# Mutations in a minibinder against zebrafish NUDT17

The target is the Nudix hydrolase domain of the m7GpppN-mRNA hydrolase NUDT17 from Danio rerio.

Target sequence: SRGVDVGVAVLLQSANQKLLLTRRASSLRSFPNVWVPPGGHVELDEKLLDAGLRELLEETGLNLSPDEICSRLLGLWESVYPPMLTIGLPKRHHIVTYILLKSSQTHLQIQASLRPDPAEVSACVWVDADLVKAVVSAVDGEKECVQIPADL

Starting binder sequence: GDSVSVRARAQIMPNSDGGDLALIVFRININGNYYFFEFFLFLDDLNEEYEWELDGYIFTHKLYPDDDDDGKYKHYLRIYDEDDDKYYYFYFDI

Here is the predicted structure of the unmutated complex.
């Protein structure tokens, strides 16, 4: 069987209810200049939380230990790429995992530690943590599972 | 021919500091190749098209106010196939 491509997106929530978003660097091939949570590809034999923390460190310079945070898996997105209609099983599955990391620090305390990597991130911003609710609402017909599109 | 379909989901979210946001999600099928894009845009900074390349396609997205419906928004996705010199346009209300 083909391997599974797994991505992680980190929803870092501060003690005072703010959520970190990063603006993707203009030099990136995929999705330059838009705002996303920190995240990236999960490496071979890497646990999801470790991947999330590694991507957070790489993109923003934040070095959070598991002792400083509470973590919770929120949901999965699954896509099939490329879809195999008549020839056999799909060659590749792509899953994006959302992990909520709750910090005991305020966003200003965390902000003091940010060291964004300009090759990946051009800006960071703190928004209301209610975005977690909106992310869940955006997939409520799919609940907490990755959805396969219906055509139109 | 070519089979291109797009499903889009967008949600406007209030934000107390720094302006409201839109969550944008695209699920795109181009001749059996499936693409998934998910990102946020700030509503008070909607003066640009956002463009990216993948697999020989150029994707262009713009979110803009609905001139006819105060407080409402529209967005489009344009897909340009570089190999075939073909454009596909998809328009959505939010």

All structures here are computed, and each mutation's effect is inferred from how the modelled interface is rated, not from measurement.

## Design 1: R27Y

R27, on the binder's second strand, forms a salt bridge with target E142. Replacing it with tyrosine leaves predicted affinity about the same, and the starting sequence remains the baseline. The ring rests against target W77, so the new packing may offset the lost charge pair.

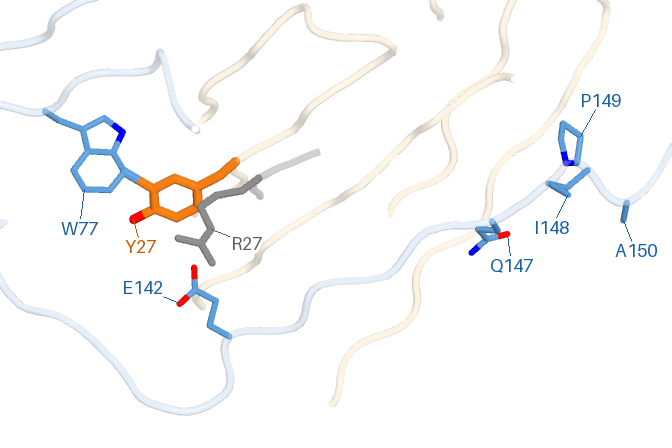
Binder mutation R27Y near target W77 and E142, with the old side chain gray, the new one orange and target residues blue. Only one of the repeated predictions is pictured each time, with dashes for its possible hydrogen bonds; the description keeps to bonds found in a majority of the models.

## Design 2: F39L

Leucine replaces binder F39, a third-strand residue lying against target F31 and V34. The design scores below the baseline and is set aside. L39 only grazes V34, and the neighboring binder F40 loses its backbone hydrogen bond to target W35. The broad ring probably both covers this nonpolar patch and steadies the strand.

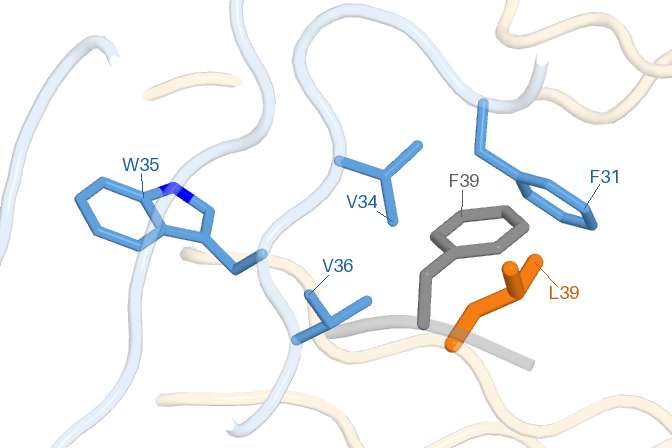
Binder F39L beside target F31, V34 and W35.

## Design 3: N15P/P65D

Binder N15, in a loop, touches target V127 and hydrogen-bonds to the backbone of D128. It becomes proline, while binder P65, a fifth-strand residue with no consistent target contact, becomes aspartate. Predicted affinity decreases sharply, and neither mutation is kept. The binder can no longer be placed reliably on the target. Proline cannot donate asparagine's hydrogen bond, but either mutation could be responsible.

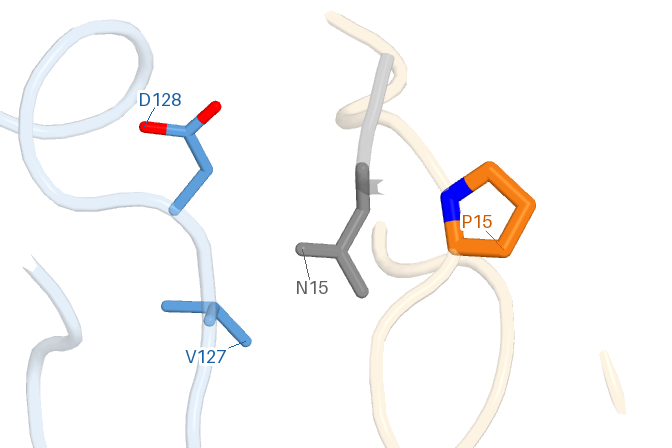
Binder N15P with target V127 and D128.

## Design 4: R9M

On the binder's first strand, R9 contacts target A138 and hydrogen-bonds to the backbone of S137 and A138. With methionine here, the design scores level with the baseline, which stays in place. M9 retains the packing without the hydrogen bonds, and binder L41 gains contact with target V34. Those bonds apparently offer little net benefit.

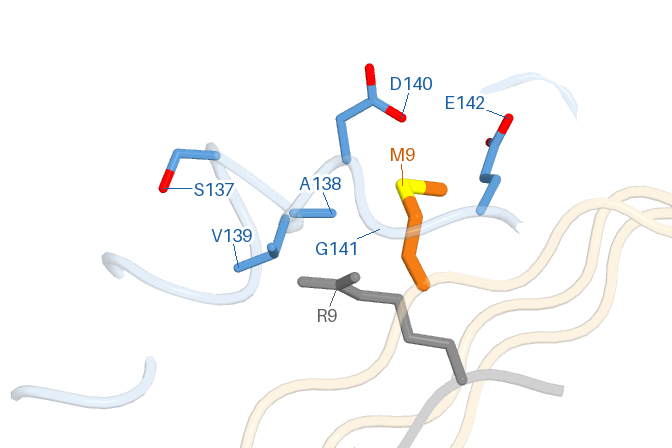
Binder R9M next to target S137 and A138.

## Design 5: F40P

Binder F40, on the third strand, nestles against target L21, W35 and V135, and its backbone hydrogen-bonds to that of W35. Proline at this position is expected to hurt severely and is not retained. No dependable model of the complex emerges. The likely cause is that proline removes both the large ring and the backbone NH, while also fitting poorly into a strand.

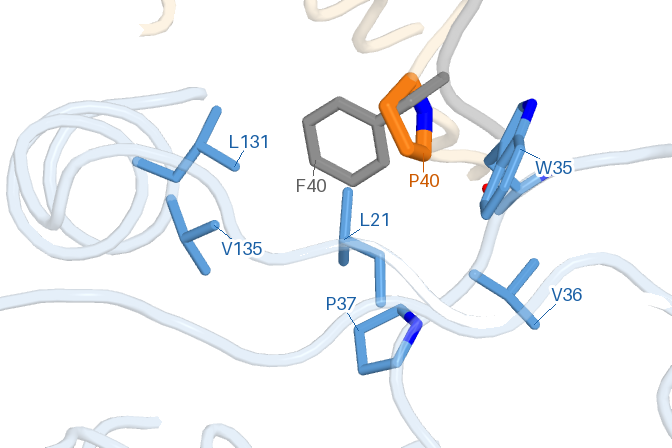
Binder F40P among target L21, W35 and V135.

## Design 6: N15Y

Binder N15, the loop residue that meets target V127 and the D128 backbone, changes to tyrosine. Predicted affinity decreases, so asparagine stays. Y15 lies against target V125 instead, and the hydrogen bonds from both binder positions 15 and 16 to D128 disappear. A compact polar residue seems to hold this loop in a way that a bulky ring cannot.

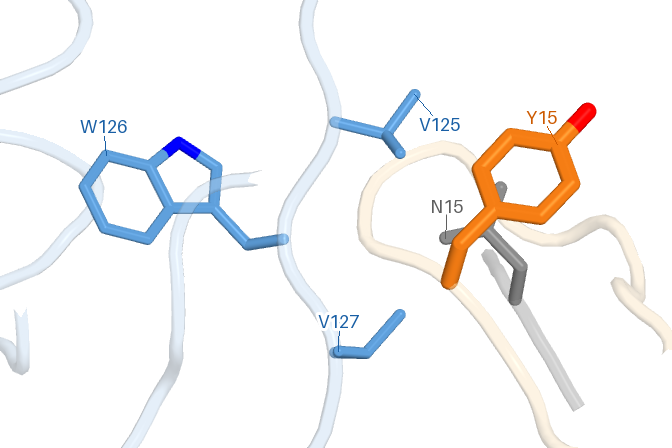
Binder N15Y near target V125, W126 and V127, with the old binder superimposed on the new pose.

## Design 7: F40I

Isoleucine takes the place of binder F40, whose ring contacts target L21, W35 and V135. The result scores below the baseline and is dropped. I40 preserves the backbone bond to W35 and the contacts with L21 and W35, but touches target L131 in place of V135. Since strand pairing survives, the size and flat shape of phenylalanine probably matter in their own right.

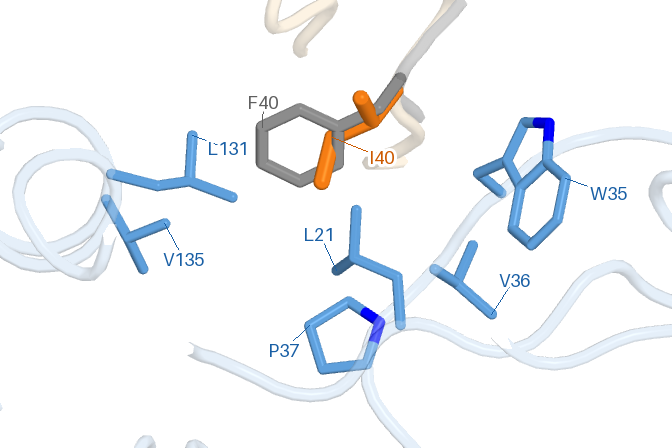
Binder F40I with target L21, W35, L131 and V135.

## Design 8: L21Y

The binder's own L21, on its second strand, leans on target V127. Mutation to tyrosine is expected to hurt, and leucine is retained. Y21 still reaches V127, but binder M13 loses contact with target L131. The larger side chain may disturb the packing around it.

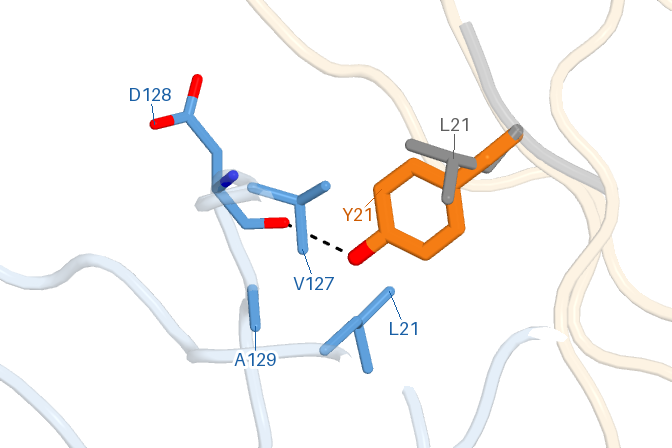
Binder L21Y facing target V127, D128 and A129.

## Design 9: S16G/Y34L

Binder loop residue S16 hydrogen-bonds to target D128 through both backbone and side chain, and binder Y34, on the third strand, rests on target S79 and V80. Changing them to glycine and leucine decreases predicted affinity, leaving the baseline as it was. G16 keeps only the backbone bond, while L34 merely brushes target R92, H93 and H94. Either loss could explain the decrease.

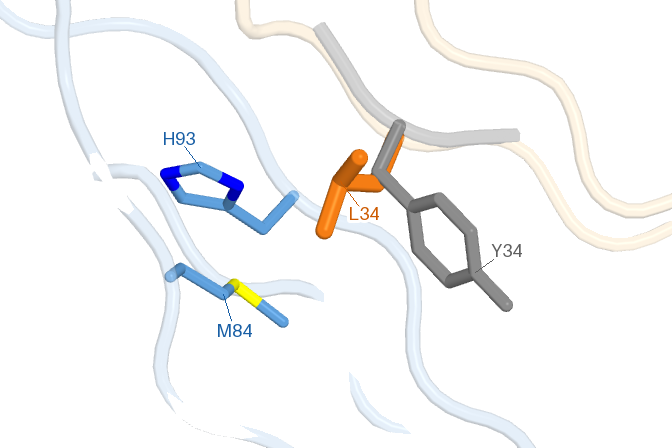
Binder Y34L near target M84 and H93, with the old binder overlaid on the new pose.

## Design 10: R9Y

Tyrosine replaces binder R9, which touches target A138 and bonds to the backbone at S137 and A138. Predicted affinity increases, and this design becomes the baseline. Y9 sits against A138 without those hydrogen bonds, and the binder shifts on the target. Methionine also contacts A138 yet brings no gain, so the advantage may come from the rigid ring or the altered pose. The contacts alone do not settle it.

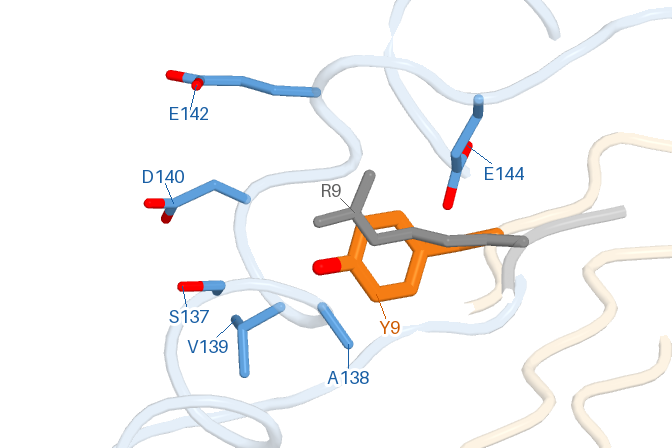
Binder R9Y alongside target S137, A138 and E142.

## Design 11: Y9D/F36N

Binder Y9, against target A138, becomes aspartate, and binder F36, a third-strand residue against target W77 and V96, becomes asparagine. The pair scores below the R9Y baseline and is discarded. D9 has no lasting contact, and N36 scarcely reaches target S79. The pose shifts, and binder E38 trades its packing against target Y98 for W77. Small polar groups probably cover these nonpolar surfaces poorly, though the two effects cannot be separated.

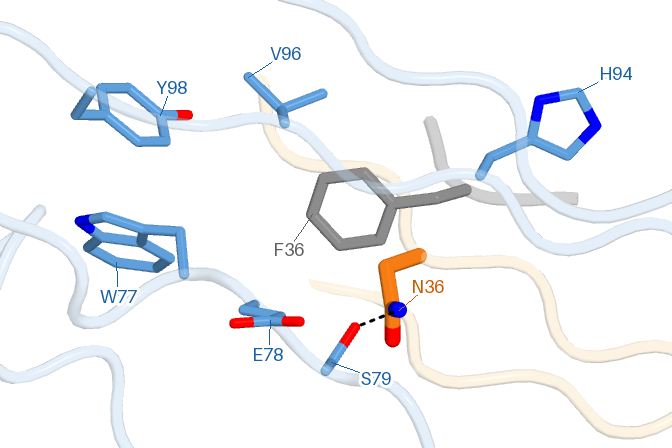
Binder F36N with target W77, S79 and V96.

## Design 12: S3L/M13L

Two binder residues become leucine: S3, in the N-terminal loop with no regular target partner, and M13, on the first strand against target L131 and A134. This design scores above the baseline and replaces it, carrying S3L/R9Y/M13L forward.

L3 now meets target I148, and L13 contacts target A129 and A134. Binder V4 gains a backbone hydrogen bond with the backbone of target Q147, and binder S5 gains hydrogen bonds to target Y81, although binder F36 leaves target W77. A nonpolar anchor at position 3 may help the first strand pair with the target, but neither mutation is tested alone.

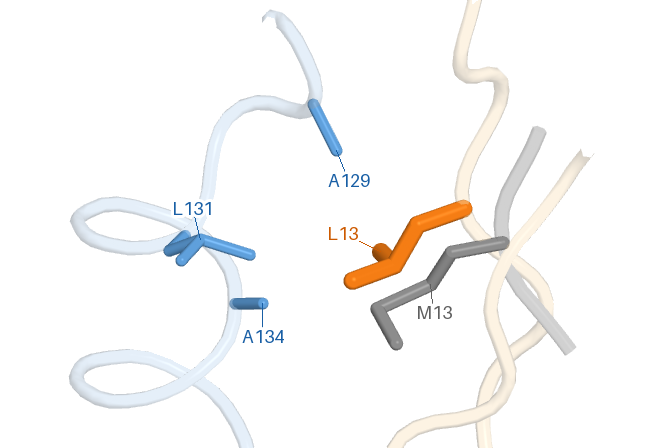
Binder M13L beside target A129, L131 and A134.

## Design 13: I28R

Binder I28, on the second strand, makes only glancing contact with target Y81. Arginine here causes a large decrease in predicted affinity and is not adopted. R28 finds no stable target partner, the pose shifts, and binder L3, V4 and S5 lose interactions with target I148, Q147 and Y81, respectively. Isoleucine may support the binder's own fold, which would explain why a charged replacement has effects elsewhere.

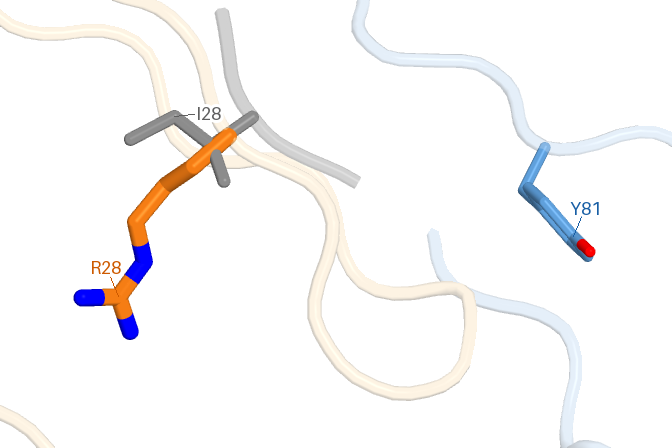
Binder I28R and target Y81.

## Design 14: Y35E

Glutamate replaces binder Y35, a third-strand residue in marginal contact with target S79, R92 and H94. Predicted affinity is essentially unchanged, and the baseline keeps tyrosine. E35 forms a salt bridge with R92 and a hydrogen bond with H94. However, binder S5 and R7 lose interactions with target E144, as binder N33 does with target K91. These losses, or the cost of stripping water from a charge, may cancel the gain.

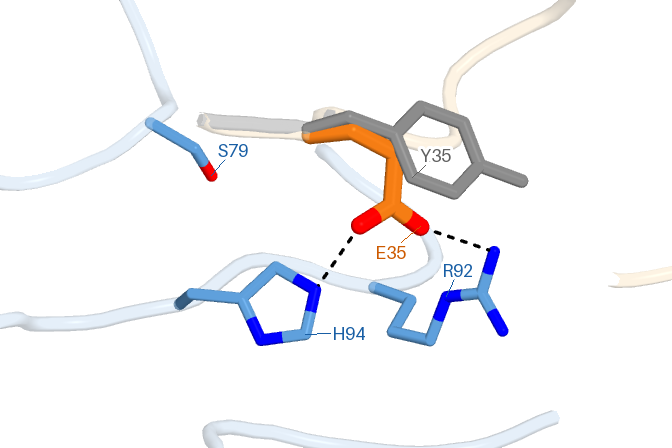
Binder Y35E near target S79, R92 and H94.

## Design 15: Q11F/F42L

Binder Q11, on the first strand, skims target A134 and S137, while binder F42, on the third, fits against target W35, V125 and V127. Mutating them to phenylalanine and leucine puts the design far below the baseline, and both are dropped. F11 hardly touches A134, and L42 retains only W35. Binder S5 loses its hydrogen bonds to target Y81 and E144, though binder D17 gains a salt bridge with target K18. Leucine's shorter reach is a plausible cause, but Q11F may contribute.

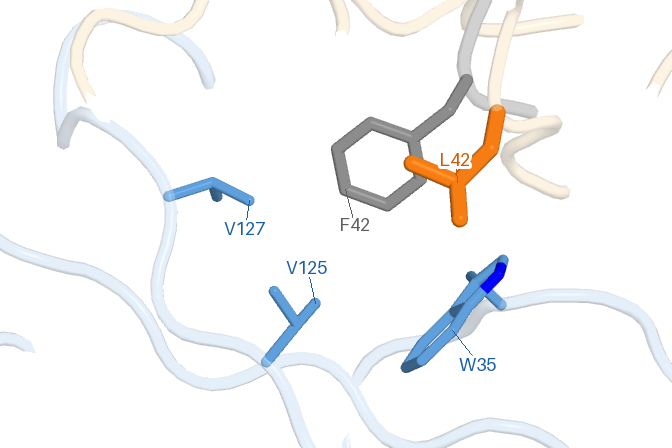
Binder F42L with target W35, V125 and V127.

## Design 16: Q11I/E38F

Here binder Q11, lightly touching target A134 and S137, becomes isoleucine. Binder E38, a third-strand residue that lies against target Y98 and hydrogen-bonds to it, becomes phenylalanine. Together they are expected to hurt greatly, and the baseline stands. I11 makes no persistent contact, while F38 contacts target W77 and Y98 without the hydrogen bond. The binder shifts and loses interactions at L3, V4 and S5. The glutamate may help set the binder's position, although its role is not isolated.

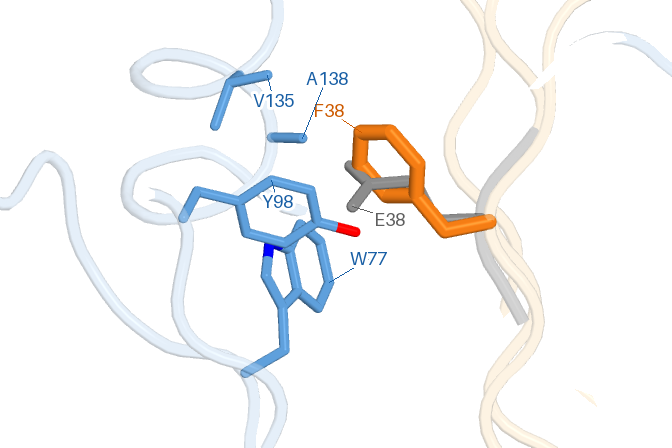
Binder E38F next to target W77 and Y98.

## Design 17: S5E/Y34I

In the baseline, binder S5 hydrogen-bonds from the first strand to target Y81 and E144. Binder Y34 is surrounded by target S79, V80, Y81, M84 and P90, and its backbone bonds to S79 and R92. With glutamate at 5 and isoleucine at 34, predicted affinity decreases, and neither is kept. E5 touches target V146 but brings its negative charge close to E144, and I34 contacts only Y81. Binder R7 also loses its salt bridge to target E142. Repulsion and reduced packing are both credible causes.

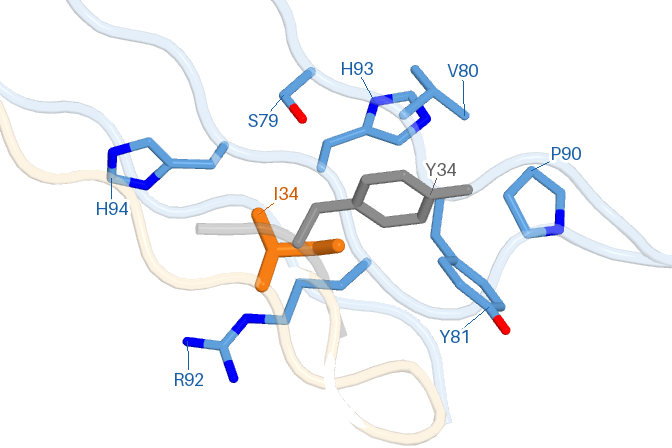
Binder Y34I among target S79, V80, Y81 and P90.

## Design 18: D2K/R27Y

Binder D2, a loop residue just within reach of target Q147 and P149, becomes lysine. Binder R27, which pairs with target E142, rests on Y81 and bonds to the E78 backbone, becomes tyrosine. The design scores far below the baseline and is not kept. K2 remains peripheral, Y27 keeps only the Y81 contact, and binder S5 loses its hydrogen bonds to target Y81 and E144. R27Y is neutral in the starting binder, so arginine may matter more in this pose, where it has additional partners. An effect of D2K cannot be excluded.

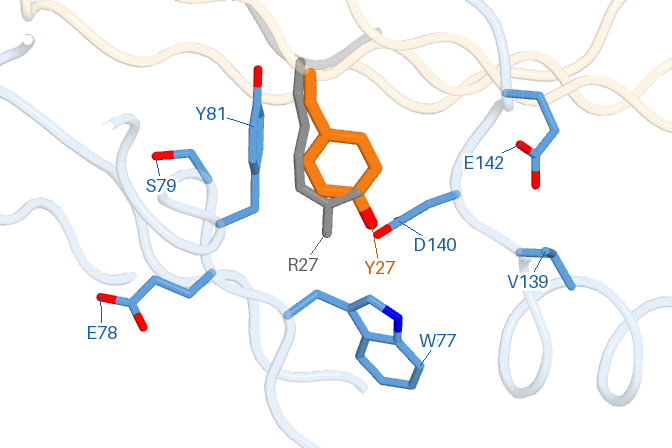
Binder R27Y with target E78, Y81 and E142.

## The final design: S3L/R9Y/M13L

Design 12 is the best overall. It scores far above the starting binder, and its interface is predicted with confidence.

Final binder sequence: GDLVSVRAYAQILPNSDGGDLALIVFRININGNYYFFEFFLFLDDLNEEYEWELDGYIFTHKLYPDDDDDGKYKHYLRIYDEDDDKYYYFYFDI

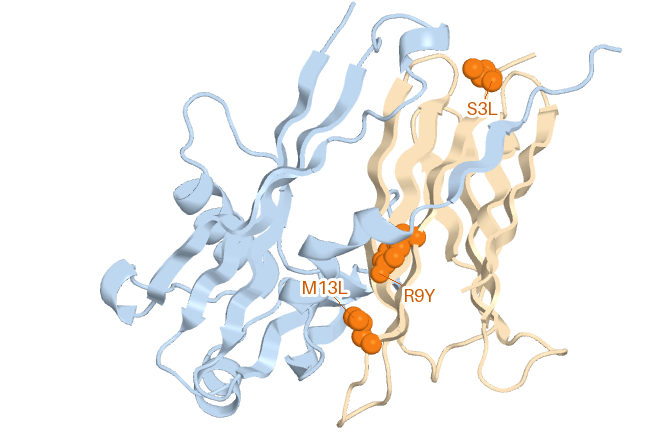
The whole final complex, with the target pale blue, the binder pale orange and the side chains of S3L/R9Y/M13L as orange spheres.

## What the target wants from a binder

The predictions favor backbone pairing reinforced by large nonpolar side chains. Binder V4, V6 and A8 pair with target Q147, C145 and K143, while binder Y34 and F40 pair with target R92 and W35. On the binder's third strand, single mutations support phenylalanine at 39, facing target F31 and V34, and at 40, facing target L21 and W35. Double mutations suggest, less firmly, that Y34, F36 and F42 should also stay aromatic.

Toward the binder's N-terminus, tyrosine is preferred at 9, against target A138, and leucines at 3 and 13 are favored as a pair. Leucine also suits position 21 better than tyrosine. The favored polar residues have specific partners: binder N15 and S16 at target D128, S5 at Y81 and E144, E38 at Y98, and R27 at E78 and E142. Of these, only N15 is supported by a single mutation.

The predictions argue against proline or isoleucine at binder position 40, bulky rings at 15 and 21, arginine at 28 and, tentatively, a negative charge beside target E144. A new salt bridge alone need not raise predicted affinity. The favored binder keeps both its aromatic packing and its N-terminal contacts intact.